# Fitting a nanobody to a helical surface of Pichia 4a-hydroxytetrahydrobiopterin dehydratase

A binder that buries hydrophobic side chains must also accommodate the polar and charged groups around them. This is the problem posed by the site considered here, on 4a-hydroxytetrahydrobiopterin dehydratase from Pichia, where leucine, alanine and phenylalanine lie among glutamine, threonine, glutamate and lysine. The binder is a nanobody (VHH) of 118 residues. All structures and outcomes below are computed, and none has been confirmed by experiment.

Target sequence: MKLNALQIKTLAAAVPKWQFVPAITDNACDKLTRKYQFRSFEESWCFLTRVAMKSHKLGHHPLIKNLYNVVELELTTHNVQGLSELDFKMAKSIEKAANQLGVKD

Starting nanobody: QVQLVESGGGLVQPGGSLRLSCVDSRSIISKSFSNWYRQAPGKERELVAALLTSGDTFYADSVKGRFTISRDNAKNTVYLQMRDLKPEDTAVYYCNLVPNDPNEESPWGQGTQVTVSS

A model of the two together, with the target as the first chain:
């Protein structure tokens, strides 16, 4: 179910390091975004492997962009054309995985 | 008029427990996010816990593992069970509902004081 603006504001407080990016055009969806920097390529792919497992378990998959030790993630729910509870649940799970690996930011 | 009435606050020693209650006269809890916020003197109001319509929960890091949010739809009541209370938990606690219907108002309670001190 698509979240309304006040629901998004409520849940954004629970994942404060994730950025809300509103849709700019009619064809775009609202997104949650997050950028991570790890100490090495190996560490970034340890993180991404955990993200892949969490994504499979939840049935919800981020857009993943990786270059060397930098990972950028985007979450949205296409079939509701916006954000759903799954985006925030996934963001919370991803942040936990990053903290367990000792990410700085 | 929509009213949320919080109760269960009070003075408690560090390490103690309290259970806050919030009664919703409109019976919209089952169609809303149910939230607890708190505001300490001189600070901004902060989200403590959220209970989504799906039953999923979110907690502030500062209370994770110590606080539990729940609801009883039959009683139109939202609860916050607080355990292992610390002086930094001292605040006015507010109940808030955010309806799934964006045309519905998002009601707030008047607040209940929780004081944790020796």
């Amino acid at each position: 179910m698509k979240l309304n603006a006040l629901q998004i504001k409520t849940l954004a407080a629970a994942v404060p390091k994730w950025q809300f990016v509103p849709a700019i055009t009619d064809n775009a969806c609202d997104k949650l975004t997050r950028k991570y920097q790890f100490r090495s390529f190996e560490e970034s792919w340890c993180f991404l492997t955990r993200v892949a497992m969490k994504s499979h378990k939840l049935g919800h998959h981020p857009l993943i962009k990786n270059l060397y030790n930098v990972v950028e993630l985007e979450l949205t729910t296409h079939n509701v054309q916006g954000l759903s509870e799954l985006d925030f649940k996934m963001a919370k799970s991803i942040e936990k995985a990053a903290n367990q690996l000792g990410v700085k930011d | 008029q929509v009213q949320l009435v919080e109760s269960g606050g009070g003075l408690v020693q560090p390490g103690g427990s309290l259970r806050l209650s919030c009664v919703d006269s409109r019976s919209i809890i089952s169609k809303s996010f149910s939230n607890w916020y708190r505001q300490a003197p001189g600070k901004e109001r902060e989200l403590v816990a959220a209970l989504l319509t799906s039953g999923d929960t979110f907690y502030a890091d500062s209370v994770k593992g110590r606080f539990t949010i729940s609801r009883d739809n039959a009683k139109n009541t939202v609860y916050l069970q607080m355990r292992d209370l610390k002086p930094e938990d001292t605040a006015v606690y507010y109940c808030n509902l955010v309806p799934n219907d964006p045309n519905e108002e998002s009601p707030w309670g008047q607040g209940t004081q929780v004081t944790v001190s020796s």

Residues are numbered sequentially along each chain, without an antibody numbering scheme. The site draws mainly on two helical stretches of the target, one bearing L6, Q7, T10, L11, A13 and A14, the other E85, F88, K89 and K92.

In the starting model, the nanobody's F33, L52 and F58 gather around target L11, while its framework residue L47 rests on A13. CDR2 supplies polar contacts to the later helix, and CDR3 lies against the target's N-terminal end. Each variant is compared with the running best, initially this starting design.

## V98I

The V98I variant is predicted to lose affinity for the target. Binder V98, in CDR3, lies against target L6 and Q7. Isoleucine adds a carbon but touches the same residues, so the extra bulk finds no new partner. The contacts do not explain the decline, and valine stays.

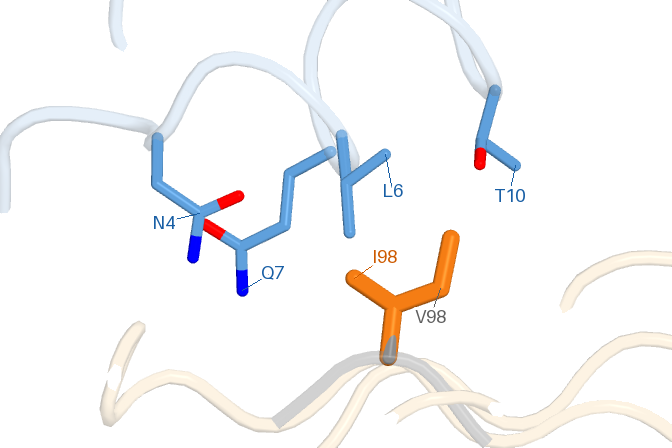
V98I near target N4, L6, Q7 and T10, with the old side chain gray, the new one orange and target residues blue. The close-ups each come from a single predicted structure, whose polar contacts are dashed; the text follows the consensus of the predictions, so the two can differ.

## F33W

F33W appears, in the model, to improve binding. Binder F33, in CDR1, contacts target Q7, L11 and E85. Tryptophan keeps these and extends to L3 and T10, while binder D56 and F58 settle against target K89. In exchange, binder V98 leaves Q7, and P99 and N100 lose their backbone hydrogen bonds to target N4. The broader ring probably buries enough surface to outweigh those losses. W33 joins the running best.

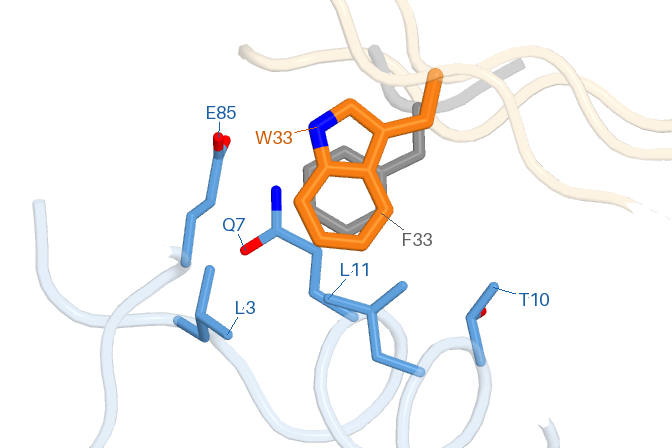
F33W with target L3, Q7, T10, L11 and E85.

## V98E

The V98E variant is computed to be a far worse binder than the running best. Binder V98 now rests on target L6, whereas the glutamate variant has no reliably modelled binding position. A likely reason is that a carboxylate gives up water when placed against leucine and receives no compensating charge. Valine is retained.

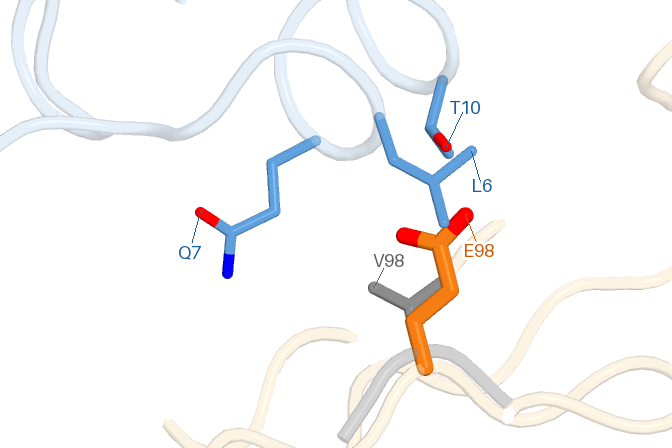
V98E laid onto the earlier design's pose, beside target L6, Q7 and T10.

## D56Q

D56Q is predicted to reduce affinity sharply. Binder D56, in CDR2, lies against target K89 and forms a salt bridge with it, although it also sits near the like charge of E85. Glutamine removes both the attraction and the repulsion and lengthens the side chain. No convincing complex emerges, suggesting that the salt bridge is worth more than the repulsion costs. D56 stays.

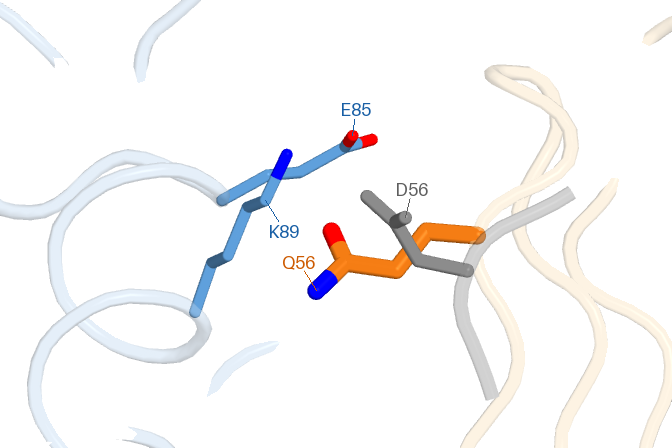
D56Q with target E85 and K89.

## W33Y

W33Y yields a binder expected to grip the target about as firmly as the running best. Tyrosine keeps tryptophan's contacts with target Q7, L11 and E85, gives up L3 and T10, and hydrogen bonds to E85. Binder S54 loses its own hydrogen bond to E85, while V98 regains contact with target Q7 and N100 hydrogen bonds to it. These gains seem to offset the smaller ring. With no clear advantage to tyrosine, W33 remains.

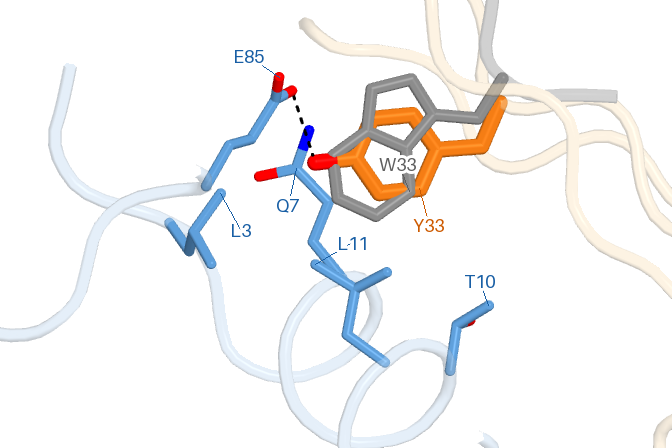
W33Y with target L3, Q7, T10, L11 and E85.

## A50G

The A50G variant is expected to lose much of its affinity. Binder A50, in CDR2, only grazes target T10 and L11, yet with glycine the model cannot settle on a complex. Such light contact hardly explains the result. The methyl group may support neighbouring side chains, or glycine may loosen the backbone. Alanine is kept.

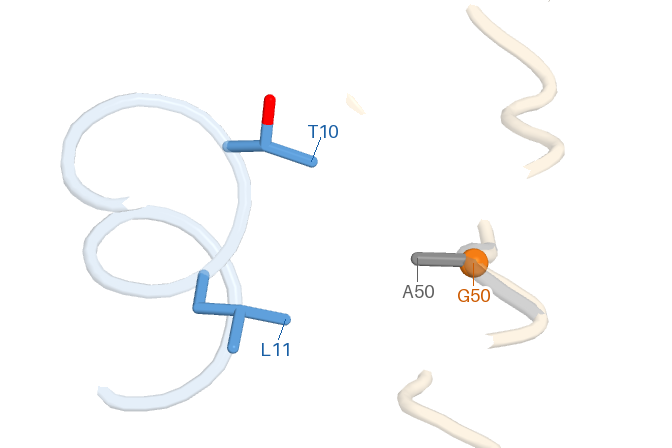
A50G laid onto the earlier design's pose, near target T10 and L11.

## T57S

T57S appears to have little effect on predicted binding. Binder T57, in CDR2, makes a backbone hydrogen bond to target K92, and serine makes the same bond. Threonine's methyl group therefore seems dispensable, but removing it gains nothing, and the running best is unchanged.

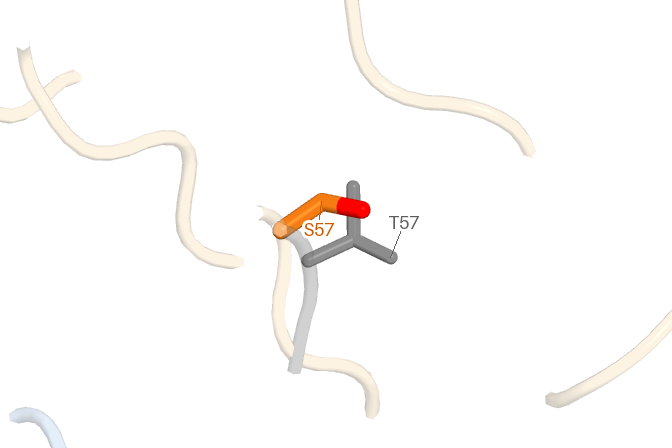
T57S, with no target residue close enough to be drawn.

## F58L

The F58L variant is modelled as a much worse binder than the running best. Binder F58, in CDR2, bridges both target helices, touching L11 and A14 on one and F88, K89 and K92 on the other. With leucine, the placement of the nanobody becomes uncertain. Hydrophobicity alone seems insufficient here, probably because a smaller, branched side chain cannot cover the same surface as a flat ring. F58 stays.

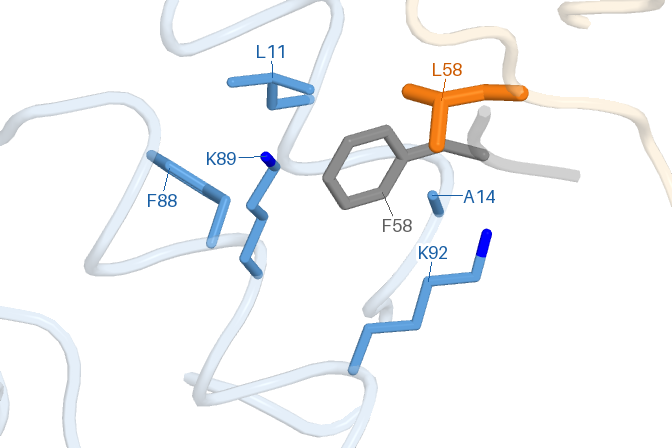
F58L with target L11, A14, F88, K89 and K92.

## S106T

S106T is predicted to reduce affinity greatly. Binder S106, in CDR3, just brushes target L6, and threonine makes fuller contact with it. The contacts give no reason for the loss, though branching near the backbone might disturb the loop's shape. An added contact does not guarantee a better design, and serine is retained.

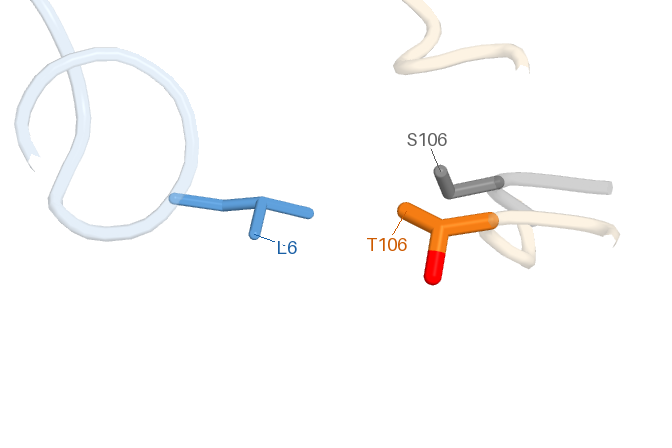
S106T beside target L6.

## N35Y

N35Y yields a binder predicted to grip the target far less firmly. Binder N35, in CDR1, makes only glancing contact with target T10, and the tyrosine variant finds no dependable fit. The space may be too tight for an aromatic ring. N35 stays.

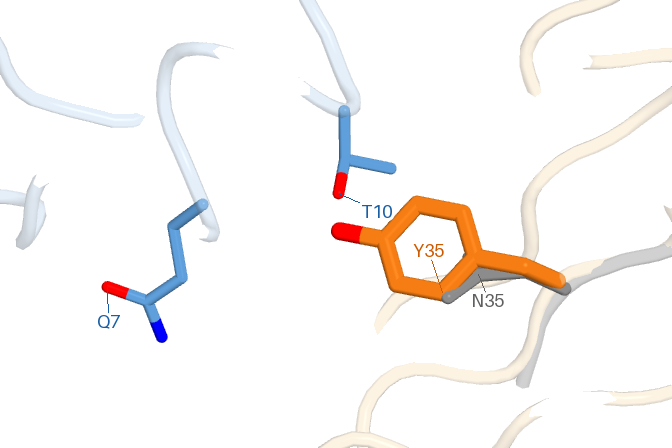
N35Y laid onto the earlier design's pose, near target Q7 and T10.

## T57D

The T57D variant is predicted to gain affinity. Aspartate keeps the backbone hydrogen bond to target K92 that threonine and serine both make, and no new contact appears. Its negative charge may be attracted at longer range to the target's lysines, which would explain why neutral serine brings no gain, but this is an inference. D57 joins W33 in the running best.

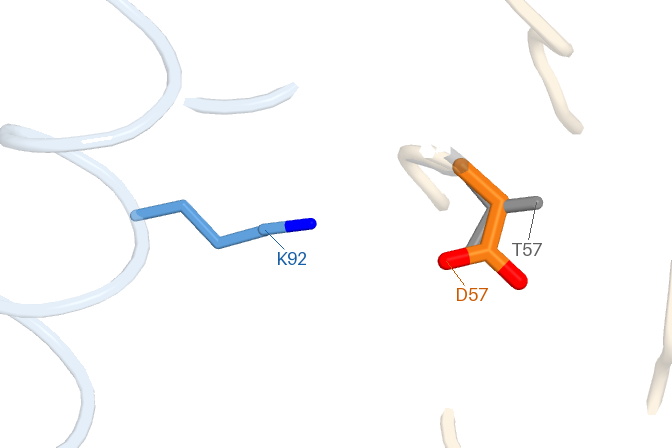
T57D with target K92.

## D101N

D101N appears to leave modelled binding essentially unchanged. Neither aspartate nor asparagine at this CDR3 position holds a lasting contact with the target, so the charge probably matters little to the interface. D101 is kept.

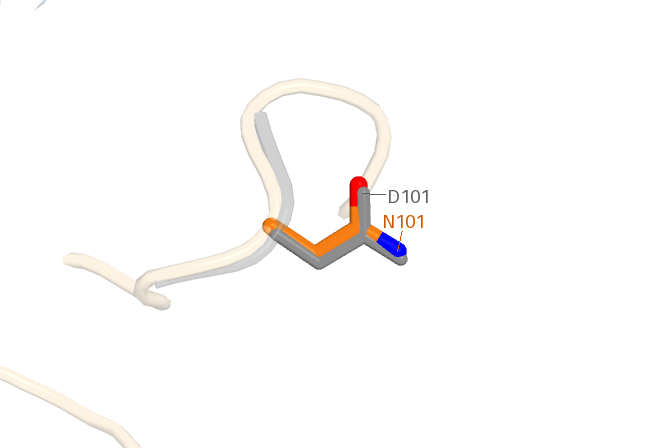
D101N, with no target residue near enough to be shown.

## V98I alongside W33 and D57

The V98I variant is now predicted to be a better binder than the running best. Valine touches only target L6 in this background, whereas isoleucine also reaches T10, which binder W33 ceases to contact.

The same mutation fares worse in the starting design, where it finds no new partner. The changes in contacts that accompany W33 may have made the extra carbon useful, although D57 is also present and their roles are not separated. A mutation's value thus depends on its background. I98 is carried forward.

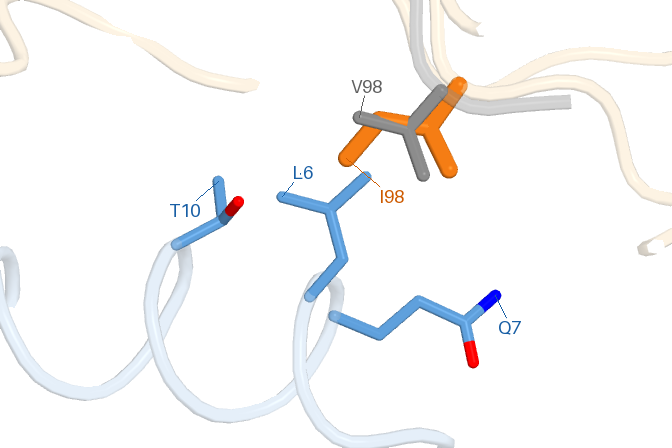
V98I with target L6, Q7 and T10.

## I98E

I98E is predicted to reduce affinity severely. Binder I98 covers target L6 and T10, and with glutamate the model again finds no trustworthy complex. The result in both backgrounds suggests that this largely nonpolar spot cannot accommodate a negative charge. I98 stays.

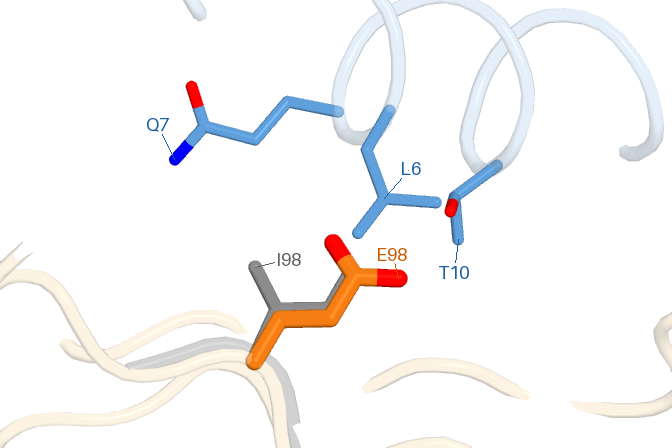
I98E laid onto the earlier design's pose, beside target L6, Q7 and T10.

## D56N

D56N yields a binder expected to grip the target much less firmly. Asparagine is close to aspartate in size but neutral. It hydrogen bonds to target E85 and loses both the salt bridge and the packing with K89. Binder D57 gains a salt bridge to target K92, while W33 loses contact with E85. The new polar contacts apparently cannot replace the pairing with K89, pointing to charge as the important property at position 56. D56 remains.

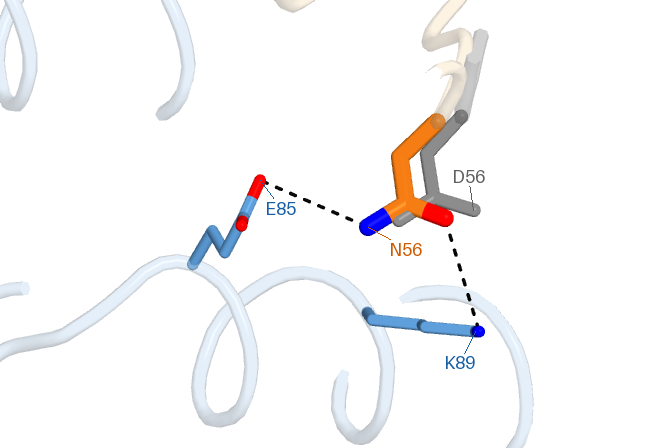
D56N with target E85 and K89.

## I98L

The I98L variant is predicted to keep roughly the affinity of the running best. Leucine still touches target L6 but meets Q7 instead of T10, and binder W33 resumes contact with T10. Either isomer seems to cover this patch adequately with tryptophan's help. I98 is retained.

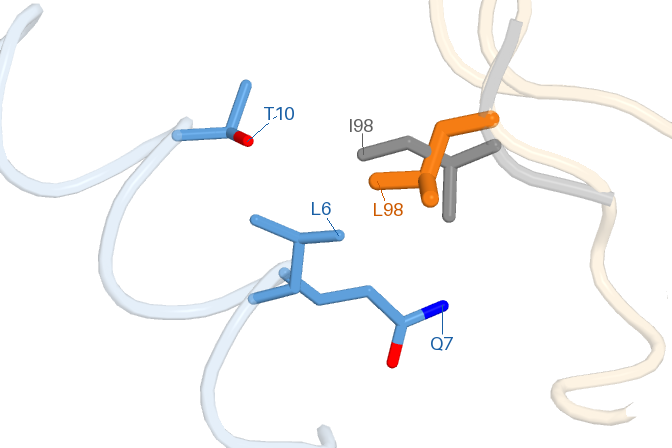
I98L with target L6, Q7 and T10.

## D56W

D56W appears to impair predicted binding severely. Tryptophan spreads over target L11, E85, F88 and K89 but cannot form aspartate's salt bridge. Binder W33 trades E85 for T10, L47 leaves A13, and D57 loses its backbone hydrogen bond to K92. Binder P99 regains its bond to target N4, while binder K64 approaches the like charge of K92. The ring seems to shift the interface, and its added surface does not compensate. D56 stays.

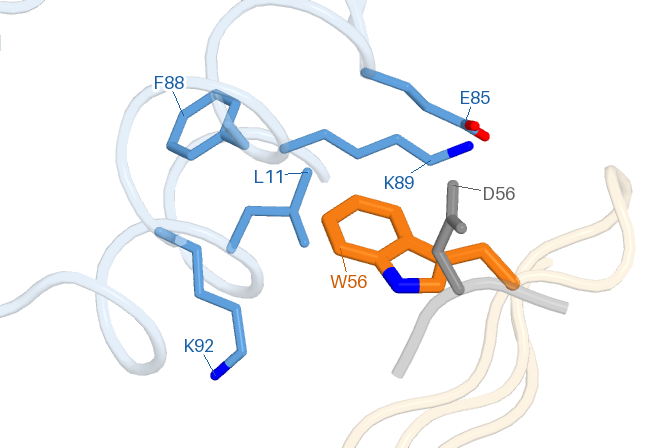
D56W with target L11, E85, F88, K89 and K92.

## The final design

The best design overall carries F33W, T57D and V98I. It is predicted to bind far better than the starting nanobody, and its interface is modelled with confidence.

Final sequence: QVQLVESGGGLVQPGGSLRLSCVDSRSIISKSWSNWYRQAPGKERELVAALLTSGDDFYADSVKGRFTISRDNAKNTVYLQMRDLKPEDTAVYYCNLIPNDPNEESPWGQGTQVTVSS

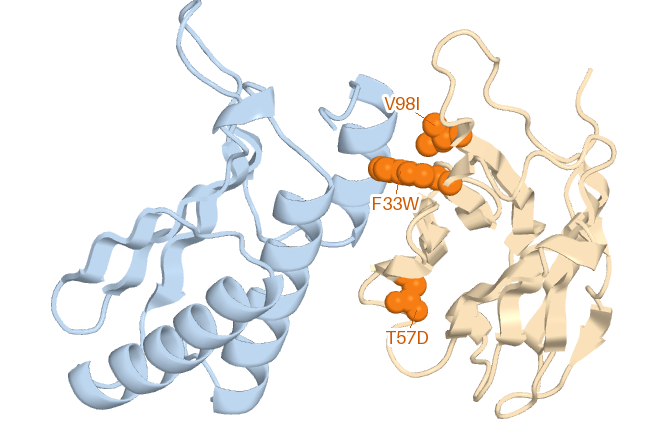
The final complex, with the target pale blue, the binder pale orange and side chains that differ from the start as orange spheres.

## What this target wants from a binder

The predictions favor a hydrophobic core around target L11, with a large aromatic at binder position 33 (tryptophan, or about equally tyrosine) and phenylalanine at 58 spanning both helices. Binder L52 also covers L11, and L47 rests on T10 and A13, though neither is varied here. Alongside W33 and D57, position 98 does best with isoleucine or leucine against target L6.

At the lysine-bearing edge, the predictions favor aspartate at binder position 56, paired with target K89 despite the nearby E85. They also favor aspartate at 57, whose backbone hydrogen bonds to K92.

They argue against glutamate at 98, neutral replacements at 56 and leucine at 58. Light contact is also no sign that a position is free to change, since glycine at 50, tyrosine at 35 and threonine at 106 all carry large predicted losses.